# Nanobody substitutions against a Staphylococcus massiliensis DUF1871 protein

The target is a DUF1871 domain-containing protein from Staphylococcus massiliensis.

Target sequence: MNNNDLNIELYKLIANWNPMNFDDPTLGDAEVYEVMDQVHQLGEPDKIAHEIQNIYQFSFETTIPYERCKAIADQAVALKSSCKVN

Starting nanobody (numbered sequentially along the chain): QVQLQESGGGLVQAGGSLRLSCAASGSTDSILIMGWYRQAPGKEREFVAAIFSSGFTNYADSVKGRFTISRDNAKNTVYLQMNSLKPEDTAVYYCAVPLSGSDGTIYWGQGTQVTVSS

Predicted starting complex, target first:
């Protein structure tokens, strides 16, 4: 999977998660793209999960439970790992 | 730790403009989000605008089209250009930066007063 394909799949994963339950999911696109940046910059799902909490708390004053953020972070890291020869 | 210093507030007539600045210093590695909140007398603090490390921005509905947030990453500084100001924009404006690696803890500046006269 190349980087363009990875970014498409990351966007689908995180946008479909839609933790704020927006009727129009594009209302959360800024936060989705910021989460994607954190997945690219960070390697550890625990760290990614905390930053997801920060992103949504700042924009929407909503603390998403850590375990929900961890589940999406684990899936994102798994997608990222599919782009490596191992 | 991060220290935040706001500037640029003041008194302005309705329809006027102001530009707020907030400089971050200290442990500024990997500042993810920089933004602005405001609090009018007798009201709860409310979100105004944010700019993310991705370059994306988010605005409260009440300021869309009138306010523009930007950042200078080299200076760790966020700006809020406020145009077409209204009396209801009168508030103390606070710079805000979430603490990286935490569960939503936000660092706040001291605030800068913006007063819009009718």
């Amino acid at each position: 999977m190349n980087n363009n394909d990875l970014n498409i799949e990351l966007y689908k994963l995180i946008a479909n998660w839609n933790p704020m339950n927006f009727d129009d999911p594009t209302l959360g696109d800024a936060e989705v793209y910021e989460v994607m940046d954190q997945v690219h910059q960070l390697g550890e799902p625990d760290k990614i999960a905390h930053e997801i909490q920060n992103i949504y708390q700042f924009s929407f004053e909503t603390t998403i439970p850590y375990e929900r953020c961890k589940a999406i972070a684990d899936q994102a890291v798994a997608l990222k790992s599919s782009c490596k020869v191992n | 730790q991060v220290q935040l210093q706001e500037s640029g507030g003041g008194l302005v007539q309705a329809g006027g403009s102001l530009r707020l600045s907030c400089a971050a210093s200290g442990s500024t590695d990997s500042i993810l989000i920089m933004g602005w909140y405001r609090q009018a007398p007798g009201k709860e603090r409310e979100f105004v605008a944010a700019i993310f490390s991705s370059g994306f921005t988010n605005y409260a509905d009440s300021v869309k089209g009138r306010f523009t947030i930007s950042r200078d990453n080299a200076k760790n500084t966020v700006y809020l250009q406020m145009n077409s100001l209204k009396p209801e924009d009168t508030a103390v404006y606070y710079c805000a930066v979430p603490l990286s690696g935490s569960d939503g803890t936000i660092y706040w500046g001291q605030g800068t007063q913006v007063t819009v006269s009718s």

All structures and binding outcomes here are computer predictions, not measurements.

## 1. L32→R

The CDR1 substitution L32→R gives a better predicted binder. Leucine lies against the target's E34, Q38, E51 and I55, a mostly polar patch. Arginine keeps the Q38 contact and forms a salt bridge with E34, while the binder's S53 and S54 lose hydrogen bonds to that glutamate. Pairing opposite charges probably outweighs these losses. This variant becomes the running best.

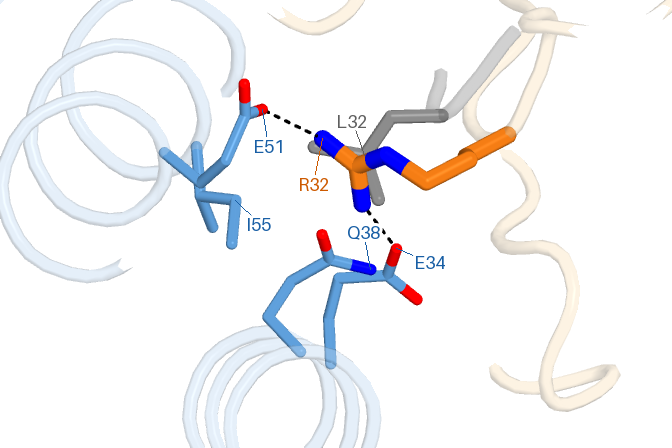
L32→R beside the target's E34, Q38, E51 and I55, with the old side chain gray, the new one orange and target residues blue. Here and below, any dashes link polar atoms that lie close in one sampled model; some don't hold up in repeat predictions, and the text doesn't count them.

## 2. I33→L

At the next CDR1 position, I33→L has a strongly negative predicted effect. Isoleucine touches the target's E34, I55 and F58, whereas the leucine variant cannot be placed reliably. The two side chains are isomers, so shape seems to matter: isoleucine branches at the β-carbon, leucine farther out.

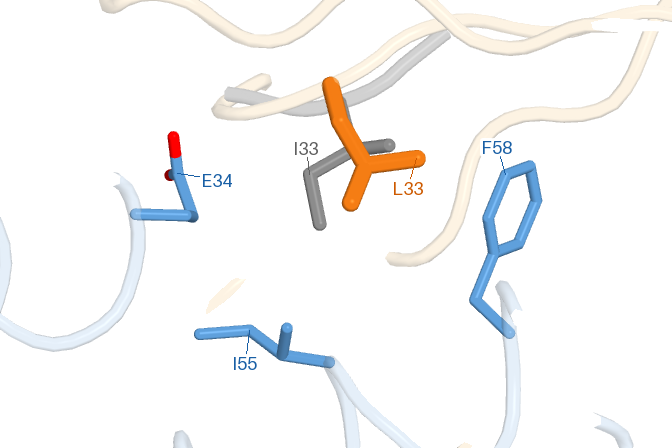
I33→L with the target's E34, I55 and F58.

## 3. I33→M

I33→M is predicted to impair binding. Methionine is also hydrophobic, but it is longer and unbranched, and its contacts remain uncertain. Hydrophobicity alone appears insufficient beside the target's I55 and F58, and I33 stays.

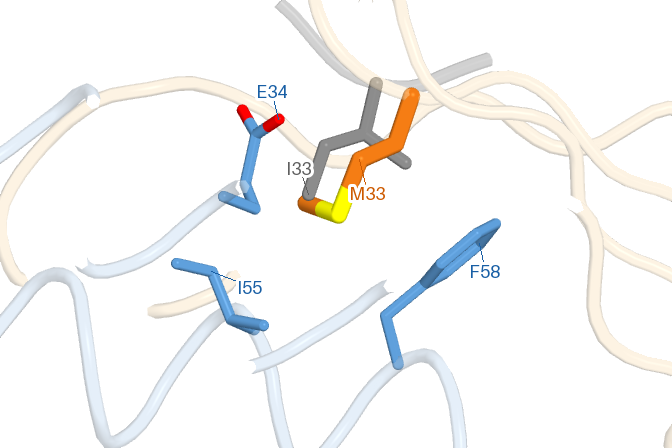
I33→M near the target's E34, I55 and F58.

## 4. F52→N

With F52→N in CDR2, the variant is a much poorer predicted binder. The phenylalanine ring covers the target's A30, E31 and E34, and no dependable binding geometry emerges without it. A small polar amide probably cannot replace that broad contact with the helix.

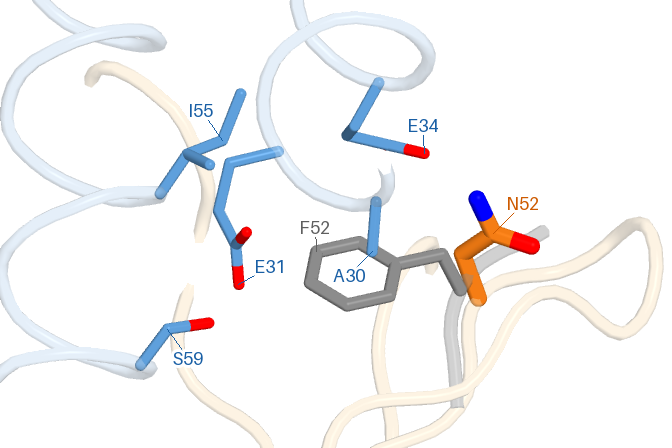
F52→N overlaid on the earlier design's pose, with the target's A30, E31 and E34.

## 5. S54→Y

S54→Y, also in CDR2, is predicted to improve binding. Serine only grazes the target's E34, while tyrosine reaches the target's D37, resting against it and forming a hydrogen bond. The binder's S53 regains its hydrogen bonds to E34, and the L99 backbone bonds to the target's N54. Greater reach plausibly helps, and the running best now carries R32 and Y54.

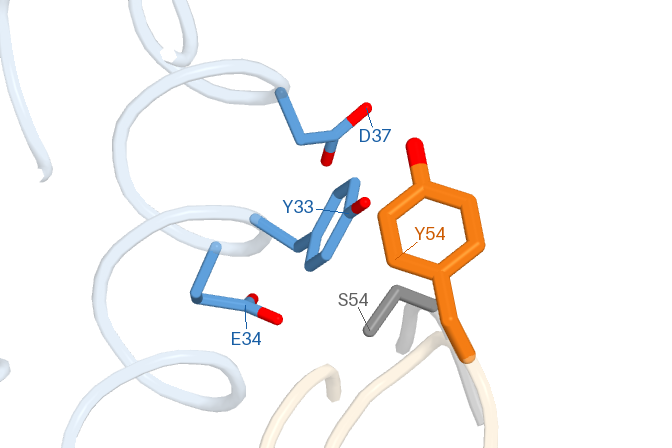
S54→Y with the target's Y33, E34 and D37.

## 6. I33→R

The predicted effect of I33→R is negative. Arginine keeps isoleucine's contacts with the target's E34 and F58, reaches I55, and forms salt bridges with E34 and E51. However, the binder's R32 loses its own bridge to E34, and I106 leaves the target's F58. The new charge pairs seem to come at the expense of established interactions.

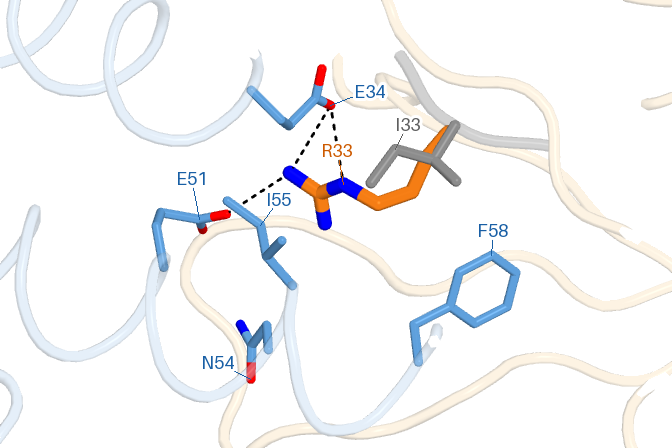
I33→R among the target's E34, E51, I55 and F58.

## 7. I33→N, S100→Y, I106→L

Combining I33→N with the CDR3 substitutions S100→Y and I106→L gives a far poorer predicted binder. In the running best, I33 and I106 both touch the target's F58, while S100 only brushes its E51 and N54. The variant's placement is uncertain. Disturbing the surroundings of F58 may be costly, but no single substitution can be blamed.

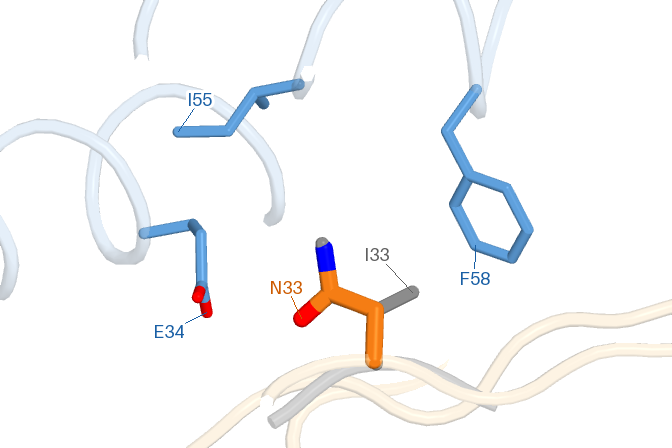
I33→N with the target's E34, I55 and F58.

## 8. G101→A

G101→A in CDR3 is predicted to impair binding severely. The glycine backbone hydrogen-bonds to the target's E51 and N54, and the alanine variant has no trustworthy pose. Glycine allows backbone angles that are costly for other residues, which may suit this loop.

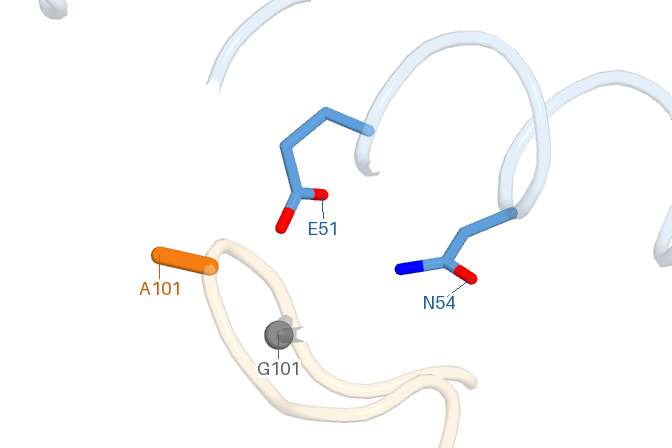
G101→A beside the target's E51 and N54.

## 9. P98→T

For P98→T, also in CDR3, the predicted effect is strongly negative. Proline lies against the target's F58, whereas threonine's contacts cannot be established. Proline offers both a nonpolar ring and a constrained backbone, and either could matter here.

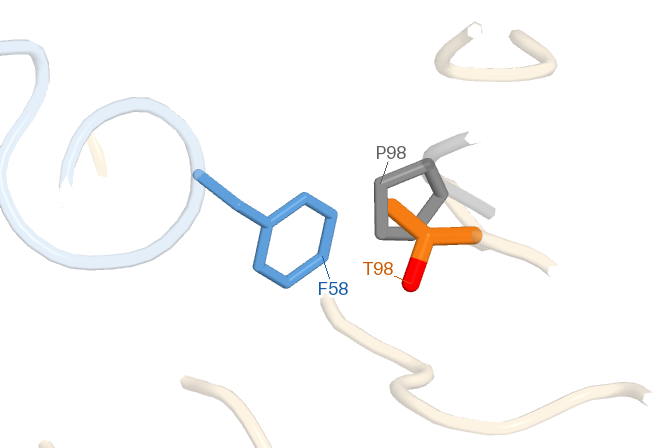
P98→T beside the target's F58.

## 10. N58→E, L99→F, S102→A

The variant with N58→E in CDR2 and L99→F and S102→A in CDR3 is a poorer predicted binder. The binder's N58 hydrogen-bonds to the target's E31. Glutamate instead puts a like charge near E31, although it gains contact with F60. Position 99 keeps its backbone bond to the target's N54, and position 102 still touches H50. Repulsion is a plausible cause, though it is not tested in isolation.

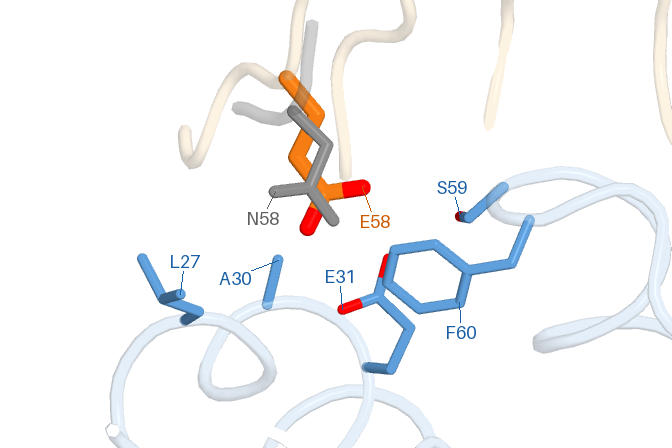
N58→E with the target's E31, S59 and F60.

## 11. I33→K

I33→K is predicted to impair binding greatly. Isoleucine touches the target's E34 and F58, but the lysine variant cannot be positioned with confidence. Despite the nearby acids, this site seems to prefer a compact side chain to a long, charged one.

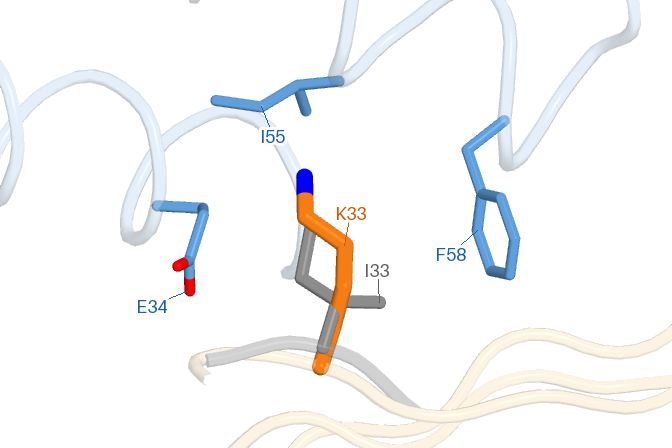
I33→K overlaid on the earlier design's pose, with the target's E34, I55 and F58.

## 12. R32→Y, F52→Y, P98→L

Together, R32→Y, F52→Y and P98→L have a large negative predicted effect. Y32 gives up the salt bridge to the target's E34, touching Q38 and I55 and hydrogen-bonding to E51. Y52 adds hydrogen bonds to the target's E31 and S59, and L98 touches its N54 as well as F58. Meanwhile, the binder's framework residues lose packing: Y37 against the target's F58, and F47 against S59 and E61. The new bonds apparently fail to compensate, though the substitutions' separate effects are unknown.

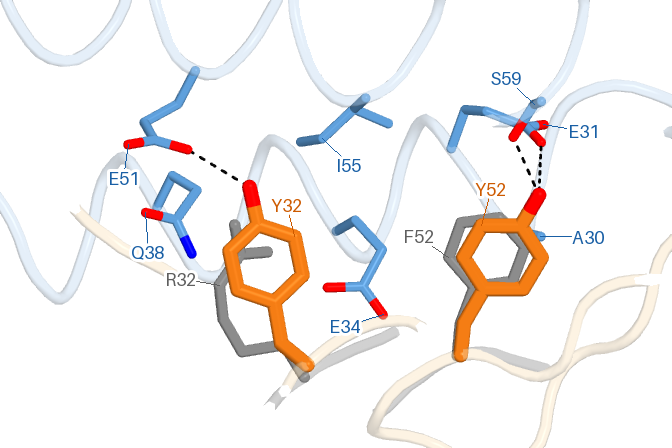
F52→Y and R32→Y with the target's A30, E31, E34, Q38, E51 and S59.

## 13. N58→F

N58→F yields a much poorer predicted binder. Phenylalanine cannot reproduce asparagine's hydrogen bond to the target's E31, and the modelled complex becomes unreliable. A bulky nonpolar ring is probably ill suited to this carboxylate.

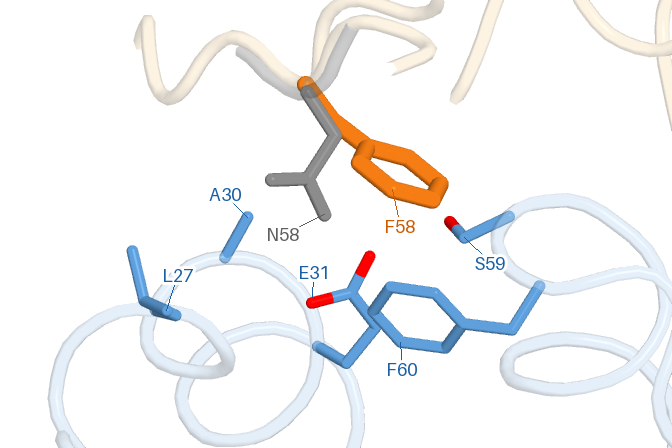
N58→F overlaid on the earlier design's pose, with the target's L27, E31 and F60.

## 14. N58→K

N58→K is predicted to impair binding. Lysine replaces the hydrogen bond to the target's E31 with a salt bridge and also bonds to the backbone of its L27. Elsewhere, the binder's F47 leaves the target's S59, S102 leaves H50, and G104 replaces L99 in bonding to the target's N54. The longer side chain may shift the wider interface, so the running best keeps N58.

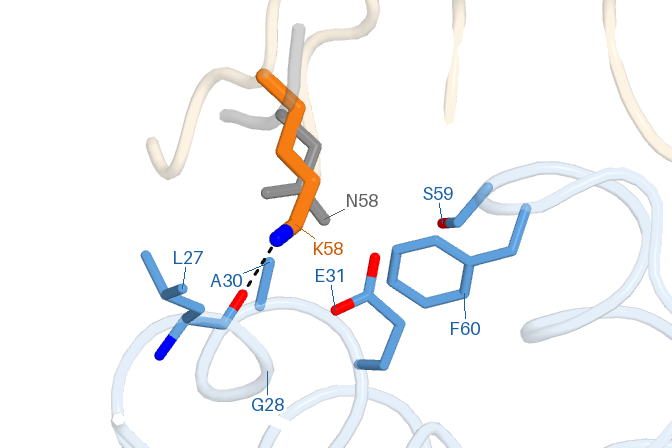
N58→K with the target's L27, A30 and E31.

## 15. I33→T, Y54→L, F56→D

The variant with I33→T in CDR1 and Y54→L and F56→D in CDR2 is a far better predicted binder. Threonine, β-branched like isoleucine but smaller, keeps contact with the target's F58 and drops E34. L54 still touches the target's D37, without tyrosine's hydrogen bond. D56 lies against the target's A30 and Y33, as phenylalanine did. The binder's N58 adds packing against E31, while S53 and L99 lose backbone hydrogen bonds.

These contacts do not explain so large a gain, and no substitution can take individual credit. All three pass into the running best.

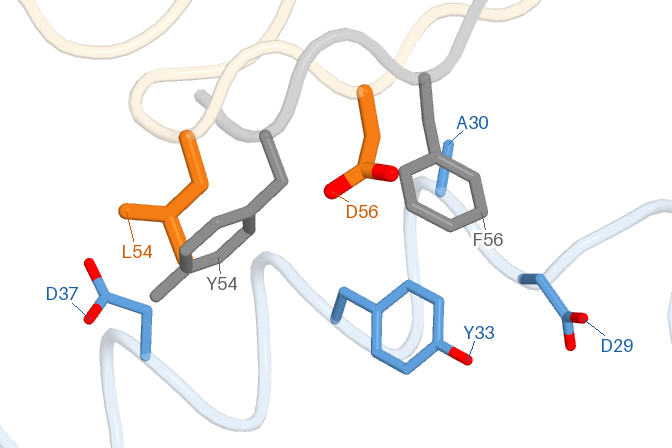
F56→D and Y54→L with the target's D29, A30, Y33 and D37.

## 16. R32→T, M34→Y, G101→K

R32→T and M34→Y in CDR1, together with G101→K, are predicted to impair binding sharply. In the running best, R32 forms salt bridges with the target's E34 and D37 and a hydrogen bond with Q38, whereas threonine merely skims E34. The binder's position 34 stays marginal to the target's F58, and K101 bonds through its backbone to the target's E51 and N54. The binder's D56 also loses the target's Y33. Removing arginine is a likely contributor, although the glycine substitution may matter too.

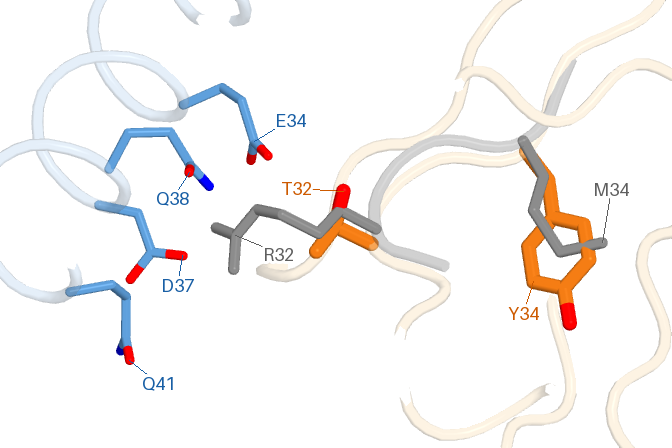
R32→T and M34→Y with the target's E34, D37, Q38 and Q41.

## 17. F52→K, N58→H, P98→V

The joint predicted effect of F52→K, N58→H and P98→V is strongly negative. These replace the ring over the target's A30, E31 and E34, the amide bonded to E31, and the proline against its F58. No reliable arrangement emerges, so their contributions cannot be separated.

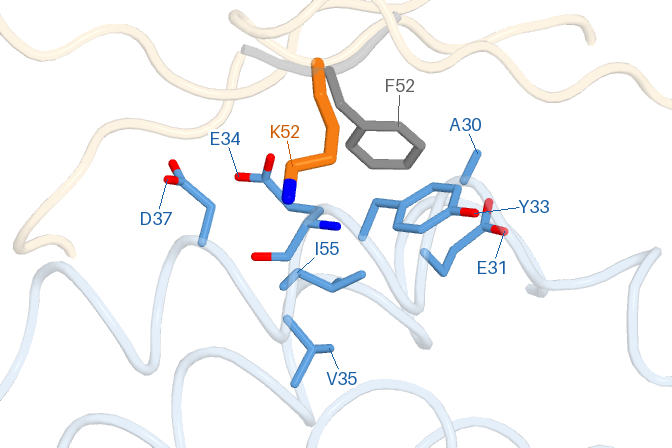
F52→K overlaid on the earlier design's pose, with the target's A30, E31 and E34.

## 18. F52→Y, N58→F, P98→H

F52→Y, N58→F and P98→H produce a far poorer predicted binder. They alter the same contacts with the target's A30, E31, E34 and F58, and the pose is again uncertain. N58→F was strongly unfavorable alone in an earlier design, so it may account for much of the loss.

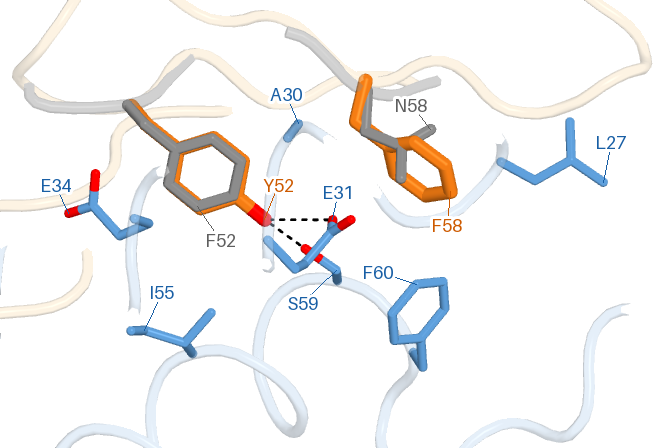
F52→Y and N58→F with the target's A30, E31, E34 and F60.

## The final design

The overall best is variant 15, a far better predicted binder than the start, with a confidently modelled interface. It differs from the start by L32→R, I33→T, S54→L and F56→D.

Final sequence: QVQLQESGGGLVQAGGSLRLSCAASGSTDSIRTMGWYRQAPGKEREFVAAIFSLGDTNYADSVKGRFTISRDNAKNTVYLQMNSLKPEDTAVYYCAVPLSGSDGTIYWGQGTQVTVSS

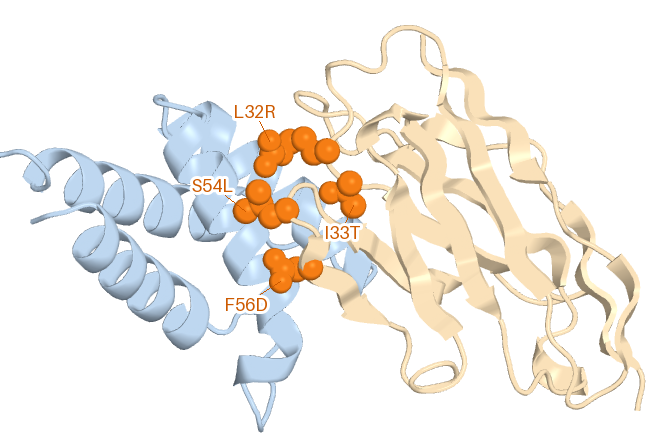
The final complex, with the target pale blue, the binder pale orange and side chains that differ from the start as orange spheres.

## What this target wants

The predictions favor a snug, largely nonpolar enclosure for the target's F58, formed by the binder's T33, Y37, F47, A50, A96, P98 and I106. They favor a compact β-branched residue at position 33 and proline at 98.

Along the target's acidic helix, they favor arginine at binder position 32, paired with E34 and D37 and bonded to Q38, while S53 also bonds to E34. Phenylalanine at 52 covers the target's A30, E31 and E34, and asparagine at 58 bonds to E31. Binder position 54 seems to benefit from a side chain that reaches D37, although L54 and D56 are supported only together with T33. Glycine is favored at 101, where the backbone bonds to the target's E51.

The predictions argue against long side chains or leucine at binder position 33, a small polar residue at 52, and bulky or charged replacements at 58. Even on this acidic surface, an added salt bridge can accompany poorer predicted binding when established contacts are lost.